# Computational Notebook: A Minibinder Against a CHY-Type Domain-Containing Protein

The target was a CHY-type domain-containing protein, and the sequence used may be only one domain of it. CHY-type domains are zinc-binding folds rich in cysteine and histidine. The binder was an 83-residue helical minibinder. Everything below, structures and changes in binding alike, was computed, not measured in a laboratory.

Target sequence: MKNIHDTPVFGSLVDDKTRCSHYHGPSDIIAILFPCCQRFYPCYKCHEEHSDHPLLKWKKQAFDSKAILCGECGSTLTIHEYVSHSACPTCHASFNPGCKLHYPVYFEWPIETVEE

Starting binder sequence: MNVDEMSPREVVLEVLRLIKEDPEDFLDVYREEFGEDAARGMAEILAEFLDADNLEDIADSFADYDPELFREFLRRLRARRGQ

The two are predicted to dock like this:
Amino acid sequence: MKNIHDTPVFGSLVDDKTRCSHYHGPSDIIAILFPCCQRFYPCYKCHEEHSDHPLLKWKKQAFDSKAILCGECGSTLTIHEYVSHSACPTCHASFNPGCKLHYPVYFEWPIETVEE
Amino acid sequence: MNVDEMSPREVVLEVLRLIKEDPEDFLDVYREEFGEDAARGMAEILAEFLDADNLEDIADSFADYDPELFREFLRRLRARRGQ
């Protein structure tokens, strides 16, 4: 566990931001709050390695939760804010665009269908 | 070429090319790794990428993202094709 901008973050962290042994490029700047344990981890692999339970995804009804921590500035974002922006709305640091490949791992996806 | 000898950009680009050729094959690999619900979500995300004319720009955007996952995807896709 490491406090990143006064927020506890768990996992195999490699810097004073949210970079971990699995994802540590310049744009790997977020941690995700997991609803199953209410802890921030940099990624699902960190959760798998450091917890005793399987992850649970965020349900659409909870996407207003402040579940994303920006490691650059310490602000938190709702899931809606995170998936709708390419950069932190507070500090403007760019998010890793490849993280879209893991949205369905962390979040119920797609978040909205127009023609339900 | 051996997947371990490819650069991250080369791996991502090759995976994207294989996705465009047969997206269902990729979704089978994704489903094996992350499950059925995640694979359904990924199908929606892939629709956004499959219409792109410039896979090289997409690969540049993804080059620093999880190269080991992309290598694993490429290994599994090649194995399914008898490579």

The site combined helical target residues, including Tyr44, Lys45, Pro97 to His102, Pro104 and Val105, with loop residues such as Tyr23, Pro26, Lys57, Asn96, Trp109 and Pro110. It was therefore a mixed surface: greasy and aromatic patches beside lysines. The starting binder faced it with helices 2 to 5 and the loop between helices 4 and 5. Each candidate below was built on the current lead, the best design so far.

## 1. Phenylalanine 62 to leucine

Phe62, on binder helix 4, lay against the target's Pro97, Gly98 and Leu101. This substitution kept a greasy side chain but removed the aromatic ring.

The candidate was predicted to bind about as well as the current lead, which stayed in place. Leu62 kept only the contact with target Leu101. That greasy contact may have been enough to offset the lost ones.

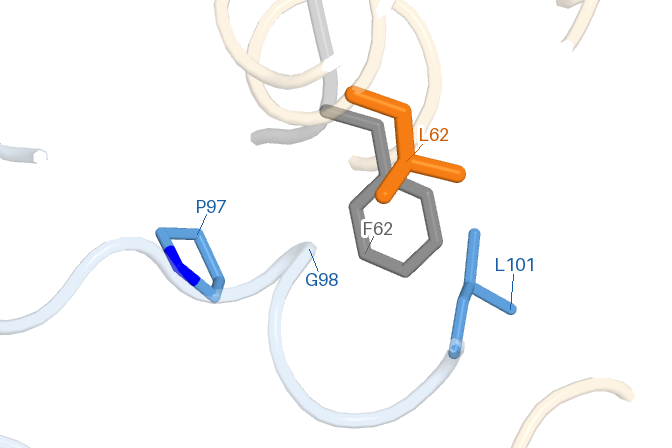
Phenylalanine 62 to leucine, with the old side chain in gray, the new one in orange and target residues Pro97, Gly98 and Leu101 in blue. Throughout, dashed lines are the polar contacts of just the one model drawn; the text follows the consensus of the predictions, so the two can differ.

## 2. Aspartate 37 to proline, tyrosine 65 to phenylalanine, phenylalanine 70 to arginine

Asp37, on helix 3, only grazed the target's Lys57. Tyr65, in the loop after helix 4, touched target Tyr23, Asn96, Gly98, Cys99, Leu101 and His102, and hydrogen-bonded to His102. Phe70, on helix 5, lay against target Leu101.

The trio was predicted to impair binding severely, so the lead was kept. The model gave no reliable placement, leaving no new contacts to read. Proline tends to disrupt helices, which may have contributed, but the three effects cannot be separated.

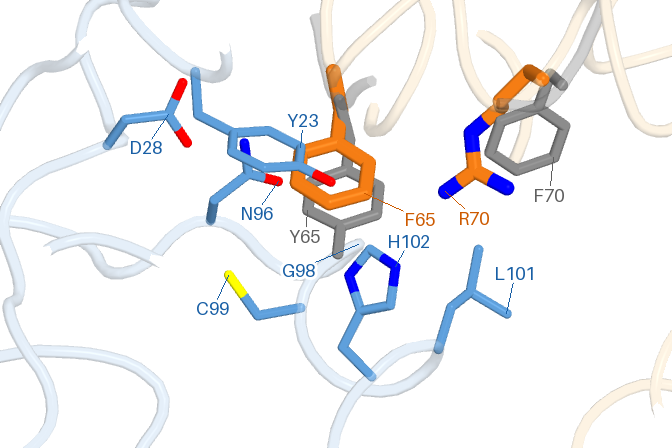
Tyrosine 65 to phenylalanine and phenylalanine 70 to arginine, laid onto the earlier pose near target residues Tyr23, Asn96, Leu101 and His102.

## 3. Phenylalanine 34 to methionine

Phe34, on binder helix 2, sat against the target's Tyr44, His102 and Val105. Methionine is also greasy, but flexible and not aromatic.

By the model, this candidate was less likely to bind, and the current lead did not change. Its position on the target was too uncertain to interpret. The aromatic ring may have suited Tyr44 and His102 better than a flexible chain.

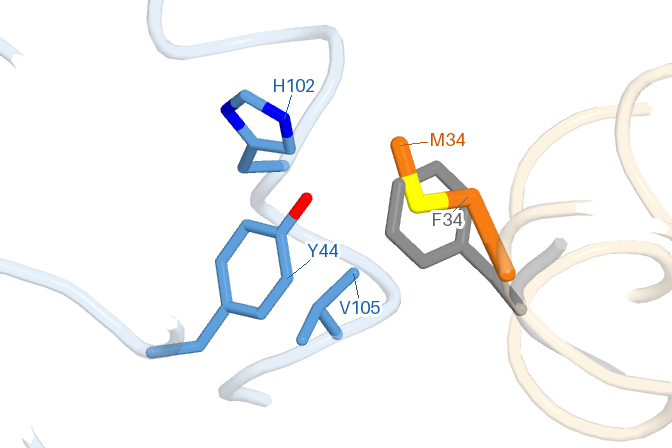
Phenylalanine 34 to methionine, shown with target residues Tyr44, His102 and Val105.

## 4. Phenylalanine 62 to tryptophan, tyrosine 65 to asparagine, aspartate 66 to asparagine

Phe62 and Tyr65 had the contacts already described. Asp66, in the same loop, touched and hydrogen-bonded to target Tyr23 and formed a salt bridge with target Lys45.

No clear change in binding was predicted, and the lead stood. Trp62 touched Gly98 and Leu101 and hydrogen-bonded to the backbone of Gly98. Asn65 kept only Tyr23, while Asn66 kept its hydrogen bond there but, being uncharged, lost the salt bridge. Gains and losses may have roughly cancelled.

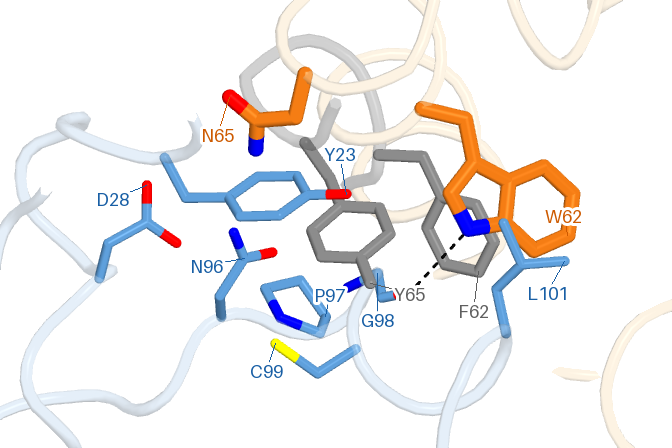
Tyrosine 65 to asparagine and phenylalanine 62 to tryptophan, near target residues Tyr23, Asn96, Pro97, Gly98 and Leu101.

## 5. Aspartate 37 to leucine, tyrosine 65 to lysine, leucine 69 to glycine

Asp37 still only grazed target Lys57, and Tyr65 still made its broad set of contacts. Leu69, on helix 5, had slight contact with the target's His102.

This version was far inferior by the score and was not carried forward. With no dependable pose, the contacts could not explain why. One plausible cost was glycine, which loosens helices and has no side chain to offer, though the other two substitutions may have mattered as much.

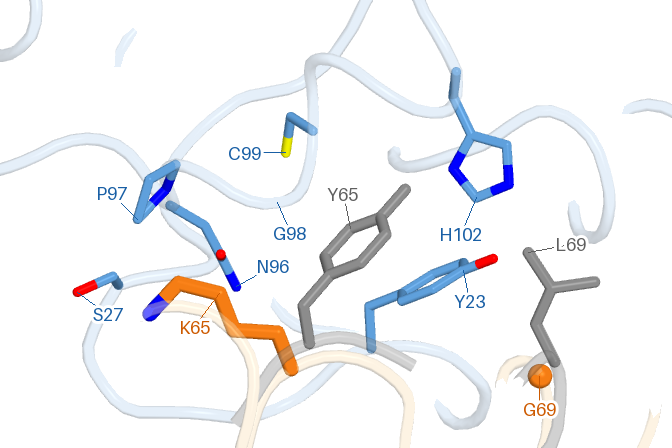
Tyrosine 65 to lysine and leucine 69 to glycine, laid onto the earlier pose beside target residues Tyr23, Asn96, Cys99 and His102.

## 6. Tyrosine 30 to phenylalanine, phenylalanine 34 to leucine, aspartate 64 to glutamate

Tyr30, on helix 2, hydrogen-bonded to the backbone of target Leu101. Phe34 held its place against Tyr44, His102 and Val105, while Asp64, in the loop, brushed target Asn96.

A much poorer predicted binder resulted, and the current lead remained. No trustworthy arrangement emerged. Phenylalanine lacks the hydroxyl of tyrosine, so losing the bond to Leu101 may have hurt, but the combination does not isolate it.

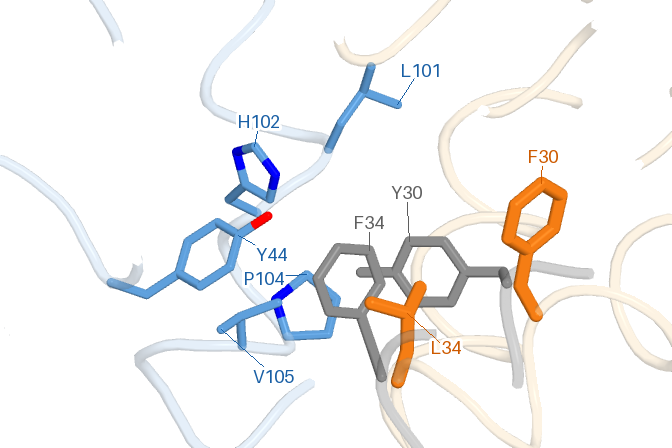
Phenylalanine 34 to leucine and tyrosine 30 to phenylalanine, laid onto the earlier pose with target residues Tyr44, Leu101, His102 and Val105.

## 7. Alanine 38 to isoleucine

Ala38, on binder helix 3, rested its small side chain against the target's Pro104. Isoleucine is greasier but considerably bulkier.

The substitution was predicted to diminish binding, and the lead was retained. The model could not settle on a pose. There may have been too little room beside Pro104 for the larger side chain.

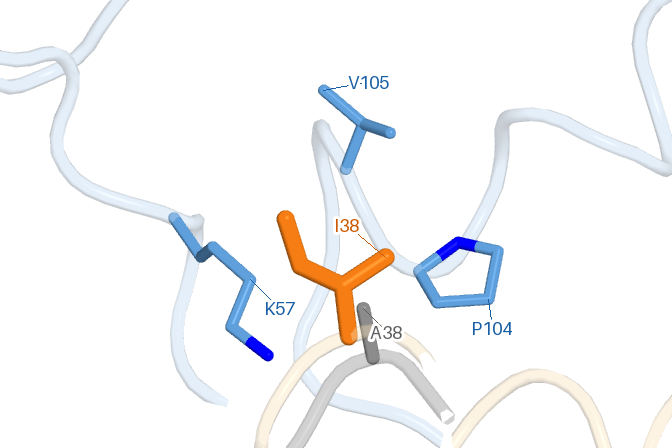
Alanine 38 to isoleucine, shown with target residues Lys57, Pro104 and Val105.

## 8. Tyrosine 65 to histidine

Here the loop's Tyr65, with its many contacts and its hydrogen bond to target His102, was changed alone.

The model ranked the two designs about level, so the current lead was unchanged. His65 still touched Tyr23, Asn96, Gly98 and Cys99, and hydrogen-bonded to Asp28, Asn96 and His102 on the target. Elsewhere, Phe34 lost His102 and Phe62 lost Pro97. The added polar contacts may have balanced those losses.

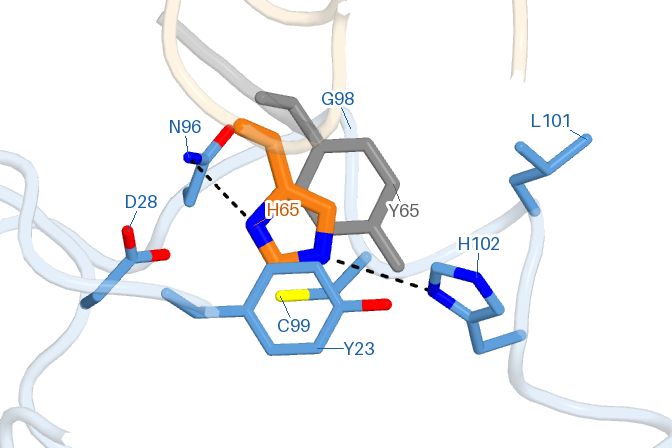
Tyrosine 65 to histidine, with target residues Tyr23, Asp28, Asn96, Gly98 and His102 nearby.

## 9. Phenylalanine 62 to tyrosine, tyrosine 65 to serine, leucine 69 to isoleucine

Phe62 lay on target Pro97, Gly98 and Leu101, Tyr65 made broad contact in the loop, and Leu69 only skimmed His102.

Together the three were predicted to boost binding strongly, and this candidate became the current lead. The binder shifted on the target. Tyr62 touched Pro97 and Gly98, and the small Ser65 touched Pro97. Ile69 now met Tyr23, Cys99, Leu101 and His102, while Glu33 gained a hydrogen bond to target Tyr44. The extra greasy contact at position 69 may have helped, but no single substitution can be credited.

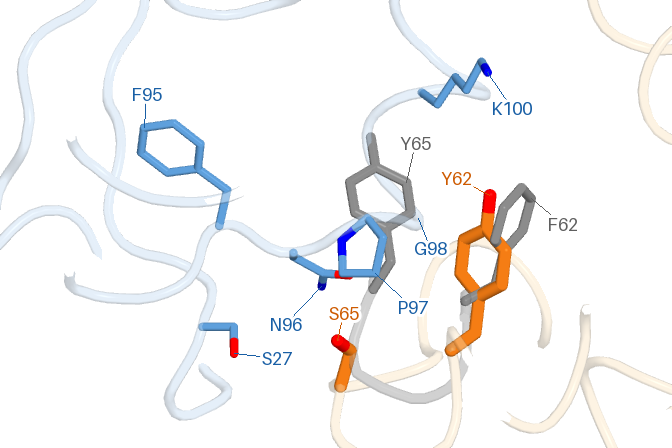
Tyrosine 65 to serine and phenylalanine 62 to tyrosine, with the old binder laid onto the new pose near target residues Asn96, Pro97, Gly98 and Lys100.

## 10. Phenylalanine 34 to arginine, glycine 41 to aspartate, tyrosine 62 to valine

In the new lead, Phe34 touched target Tyr44 and Val105. Gly41, on helix 3, barely met Pro104 and Trp109, and Tyr62 lay on Pro97 and Gly98.

This set was much less likely to bind, by the model, so the lead was kept. No pose was clear enough to examine. Arginine put a charge where a greasy ring had been, a possible cost that the other changes prevent from being isolated.

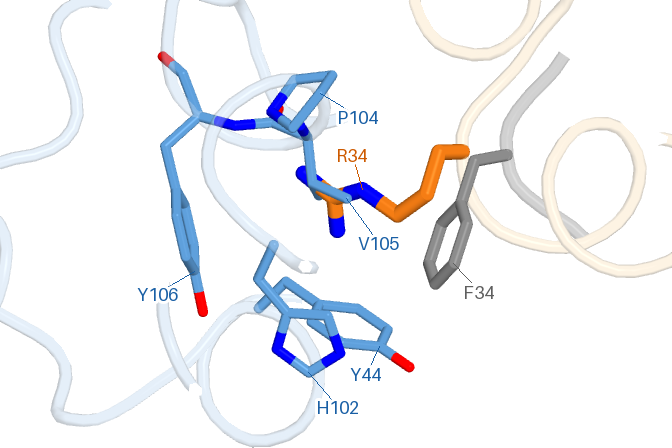
Phenylalanine 34 to arginine, laid onto the earlier pose with target residues Tyr44, His102, Pro104 and Val105.

## 11. Glutamate 33 to phenylalanine, glutamate 44 to arginine, glutamate 48 to proline

Glu33, on helix 2, hydrogen-bonded to target Tyr44. On helix 3, Glu44 lay against Pro110 and Glu48 formed a salt bridge with Lys100.

Predicted binding fell sharply, and the current lead stood. Arg44 kept Pro110 and gained a salt bridge with target Glu112, but Phe33 and Pro48 made no lasting contact. The lost partner for Lys100 may have outweighed the new salt bridge, although the three were tested only together.

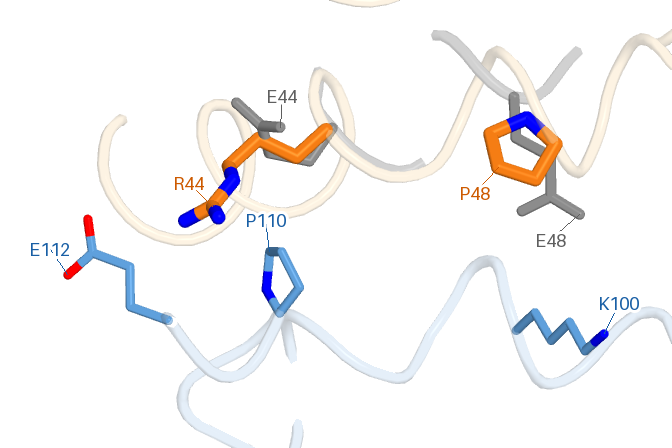
Glutamate 44 to arginine and glutamate 48 to proline, shown with target residues Lys100, Pro110 and Glu112.

## 12. Tyrosine 30 to leucine, phenylalanine 34 to tryptophan, isoleucine 69 to glutamine

Tyr30 now touched target Pro104 as well as hydrogen-bonding to the backbone of Leu101. Phe34 met Tyr44 and Val105, and Ile69 touched Tyr23, Cys99, Leu101 and His102.

By the score this was a far inferior design, and it was set aside. Its pose could not be trusted. Glutamine's polar end may have fitted poorly in the greasy surroundings of position 69, but the contributions remain entangled.

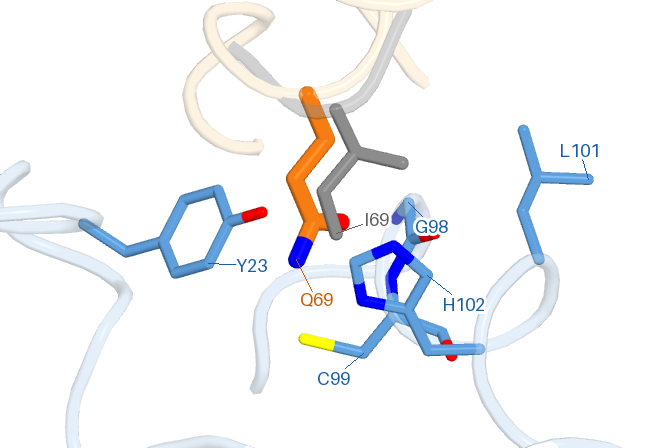
Isoleucine 69 to glutamine, laid onto the earlier pose around target residues Tyr23, Cys99, Leu101 and His102.

## 13. Serine 65 to aspartate

Ser65, in the loop between helices 4 and 5, touched the target's Pro97. The substitution replaced a small neutral side chain with a negatively charged one.

It was predicted to improve binding, and this candidate became the current lead. Asp65 itself hardly met the target, grazing only Pro26. Elsewhere, Tyr62 gained Lys100 and Ile69 gained Gly98, while Asp66 lost a hydrogen bond from its backbone to Asn96. Asp65's own contacts do not explain the gain.

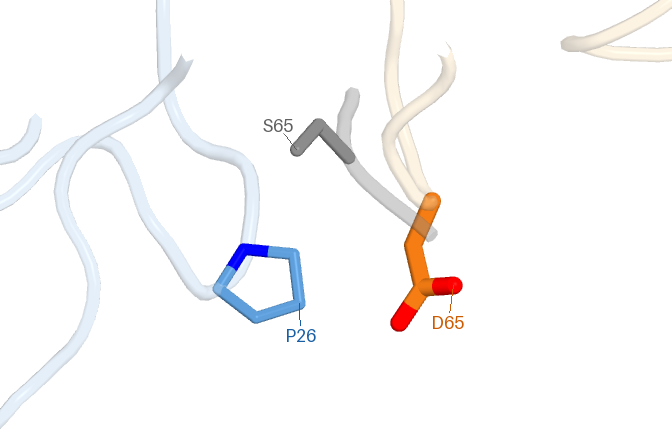
Serine 65 to aspartate, with the old binder laid onto the new pose near target residue Pro26.

## 14. Aspartate 64 to phenylalanine

Asp64, in the same loop, made only slight contact with target Pro97. Phenylalanine offered a large greasy ring in place of the acid.

The candidate was a much poorer predicted binder, leaving the lead as it was. Phe64 did reach Pro26, but the pose shifted: Tyr62 lost Pro97 and Lys100, and Glu68 lost Tyr23. Placing a bulky ring here may have cost more contact than it added.

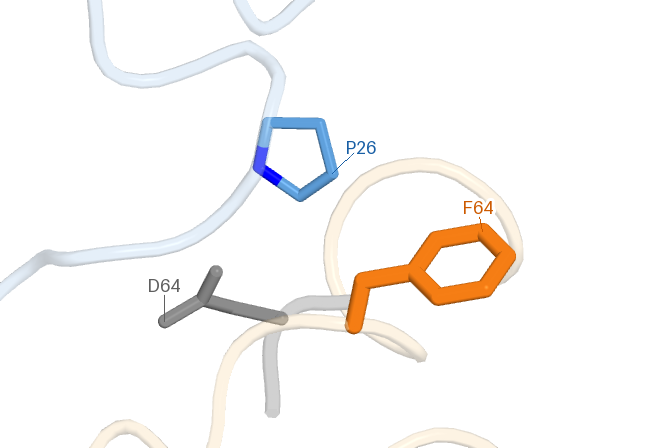
Aspartate 64 to phenylalanine, with the old binder laid onto the new pose near target residue Pro26.

## 15. Phenylalanine 34 to arginine, methionine 42 to alanine, aspartate 65 to serine

Phe34 touched target Tyr44 and Val105. Met42, on helix 3, lay against Leu101 and Pro104, and Asp65 grazed Pro26. The last substitution restored the earlier serine.

The combination was predicted to impair binding greatly, and the current lead remained. Arg34 kept both neighbors and even hydrogen-bonded to Tyr44. Ala42 was left with a faint touch on Pro104, and Ser65 met Asn96 and Pro97. The shortened side chain at 42 may have given up useful greasy contact, but its share is unknown.

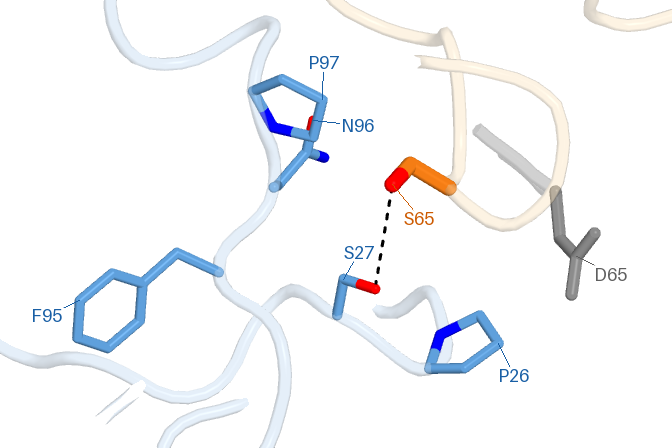
Aspartate 65 to serine, with target residues Pro26, Asn96 and Pro97 nearby.

## 16. Tyrosine 30 to isoleucine

Tyr30, on helix 2, hydrogen-bonded through its side chain to the backbone of target Leu101. It was now changed alone.

A large loss of binding was predicted, and the lead was retained. The model found no convincing pose. Isoleucine cannot make a side-chain hydrogen bond, so the lost link to Leu101 was a likely cause.

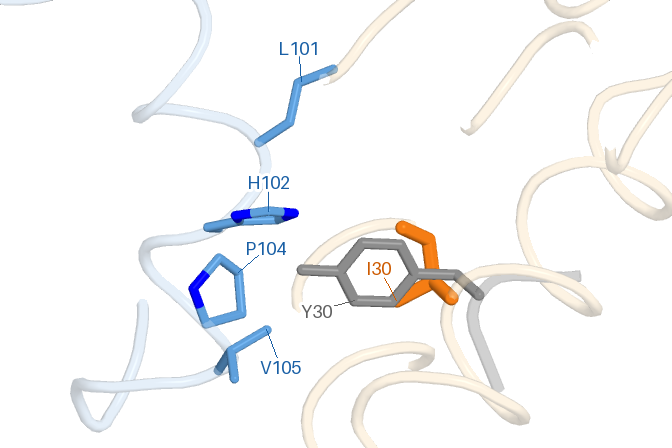
Tyrosine 30 to isoleucine, laid onto the earlier pose with target residues Leu101, His102, Pro104 and Val105.

## 17. Phenylalanine 34 to tryptophan, aspartate 37 to tryptophan, glutamate 72 to glutamine

Phe34 met target Tyr44 and Val105. Asp37 now formed a salt bridge with Lys57, and Glu72, on helix 5, touched and hydrogen-bonded to Tyr23 and paired with Lys45.

This design was far less likely to bind, by the model, and the current lead held. No reliable contacts were available. Two acids that faced target lysines had become uncharged, a plausible cost, though Trp34 may also have contributed.

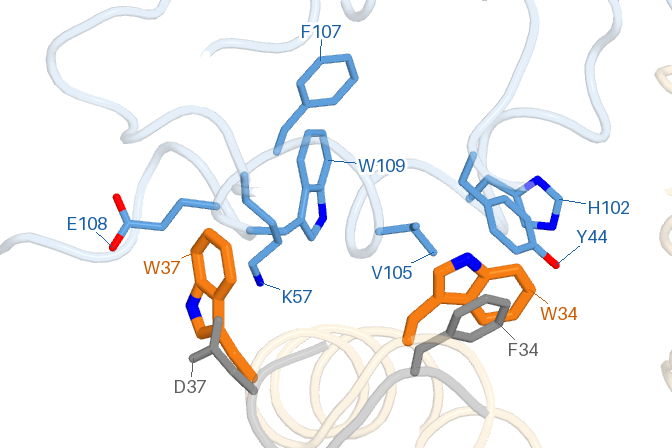
Phenylalanine 34 to tryptophan and aspartate 37 to tryptophan, laid onto the earlier pose near target residues Tyr44, Lys57, Val105 and Trp109.

## 18. Phenylalanine 49 to methionine, alanine 63 to glutamate, isoleucine 69 to asparagine

Phe49, on helix 3, lay against target Leu101, and Ala63, in the loop, made no lasting contact. Ile69 was surrounded by Tyr23, Gly98, Cys99, Leu101 and His102.

Binding was predicted to be greatly diminished, so the lead stayed. Met49 barely reached Leu101. Asn69 hydrogen-bonded to the backbone of Gly98 but otherwise kept only His102, and Glu48 lost its salt bridge with Lys100. Swapping a greasy side chain for a polar one at 69 may have been costly, but the other changes cloud the picture.

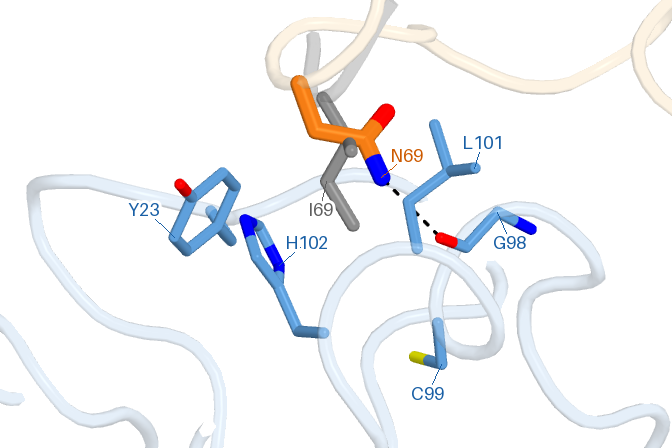
Isoleucine 69 to asparagine, shown among target residues Tyr23, Gly98, Cys99, Leu101 and His102.

## 19. Methionine 42 to valine, isoleucine 45 to tryptophan, aspartate 66 to threonine

On helix 3, Met42 lay on target Leu101 and Pro104, while Ile45 touched Lys100, Pro104 and Trp109. Asp66, in the loop, lightly met Gly25 and Asn96.

The trio was strongly inferior by the score and was not carried forward. No settled pose was available. Tryptophan may have been too bulky for the space held by Ile45, but this remains unproven with three changes at once.

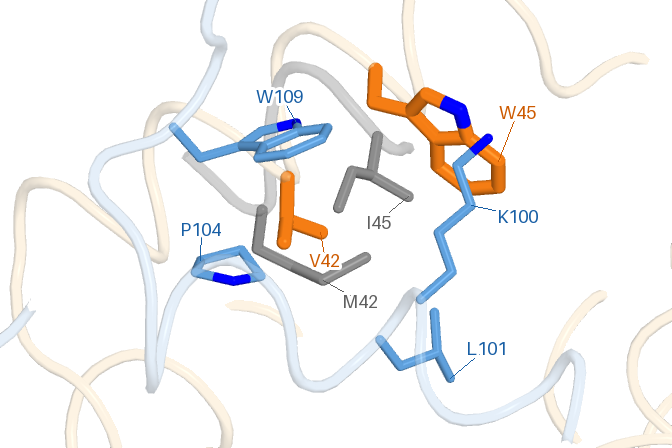
Isoleucine 45 to tryptophan and methionine 42 to valine, laid onto the earlier pose with target residues Lys100, Leu101, Pro104 and Trp109.

## The overall best design

The best design was candidate 13. It differed from the start by phenylalanine 62 to tyrosine, tyrosine 65 to aspartate and leucine 69 to isoleucine, and was predicted to bind far better.

Final binder sequence: MNVDEMSPREVVLEVLRLIKEDPEDFLDVYREEFGEDAARGMAEILAEFLDADNLEDIADSYADDDPEIFREFLRRLRARRGQ

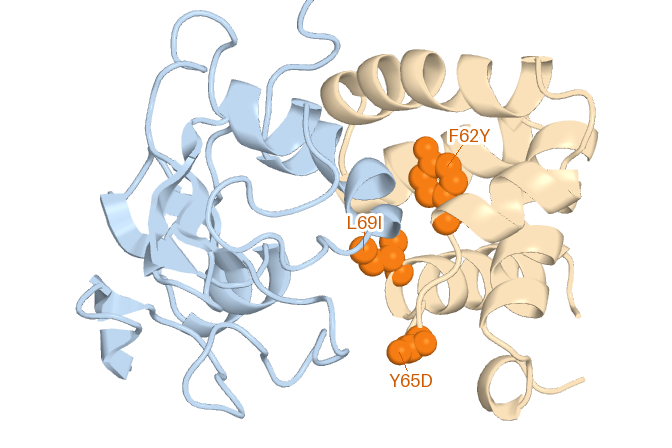
The whole final complex, with the target in pale blue, the binder in pale orange and the side chains that differ from the start as orange spheres.

## What this target wants from a binder

The predictions favored a greasy core edged with acids. The clearest single requirement was tyrosine at binder position 30, which hydrogen-bonded to the backbone of target Leu101. Isoleucine alone was strongly disfavored there, and combinations containing phenylalanine or leucine also fared badly.

At position 34, phenylalanine suited target Tyr44 and Val105. Methionine alone was worse, and combinations with leucine, arginine or tryptophan were much worse. Alanine 38 was best left small beside Pro104. Met42, Ile45, Phe49 and Phe70 supplied further greasy contact, but their replacements were tested only in groups.

Isoleucine at 69 filled the area around Tyr23, Cys99, Leu101 and His102. Polar replacements accompanied large predicted losses, though never alone. Position 62 was more forgiving: leucine alone was neutral, and tyrosine belonged to the best design.

The loop called for restraint. Position 65 tolerated histidine, and aspartate improved on serine for reasons the contacts leave open. A large greasy ring at 64 was strongly disfavored.

Around the edge, the final model paired Asp37 with Lys57, Glu48 with Lys100 and Glu72 with Lys45. Keeping these acids is sensible, although their individual value was not isolated. Arg76 sat near target Lys45, a like-charge contact that remains a possible weakness. Overall, the predictions favored keeping Tyr30, Phe34 and Ala38, preserving the greasy core, and avoiding bulk where the fit seemed tight.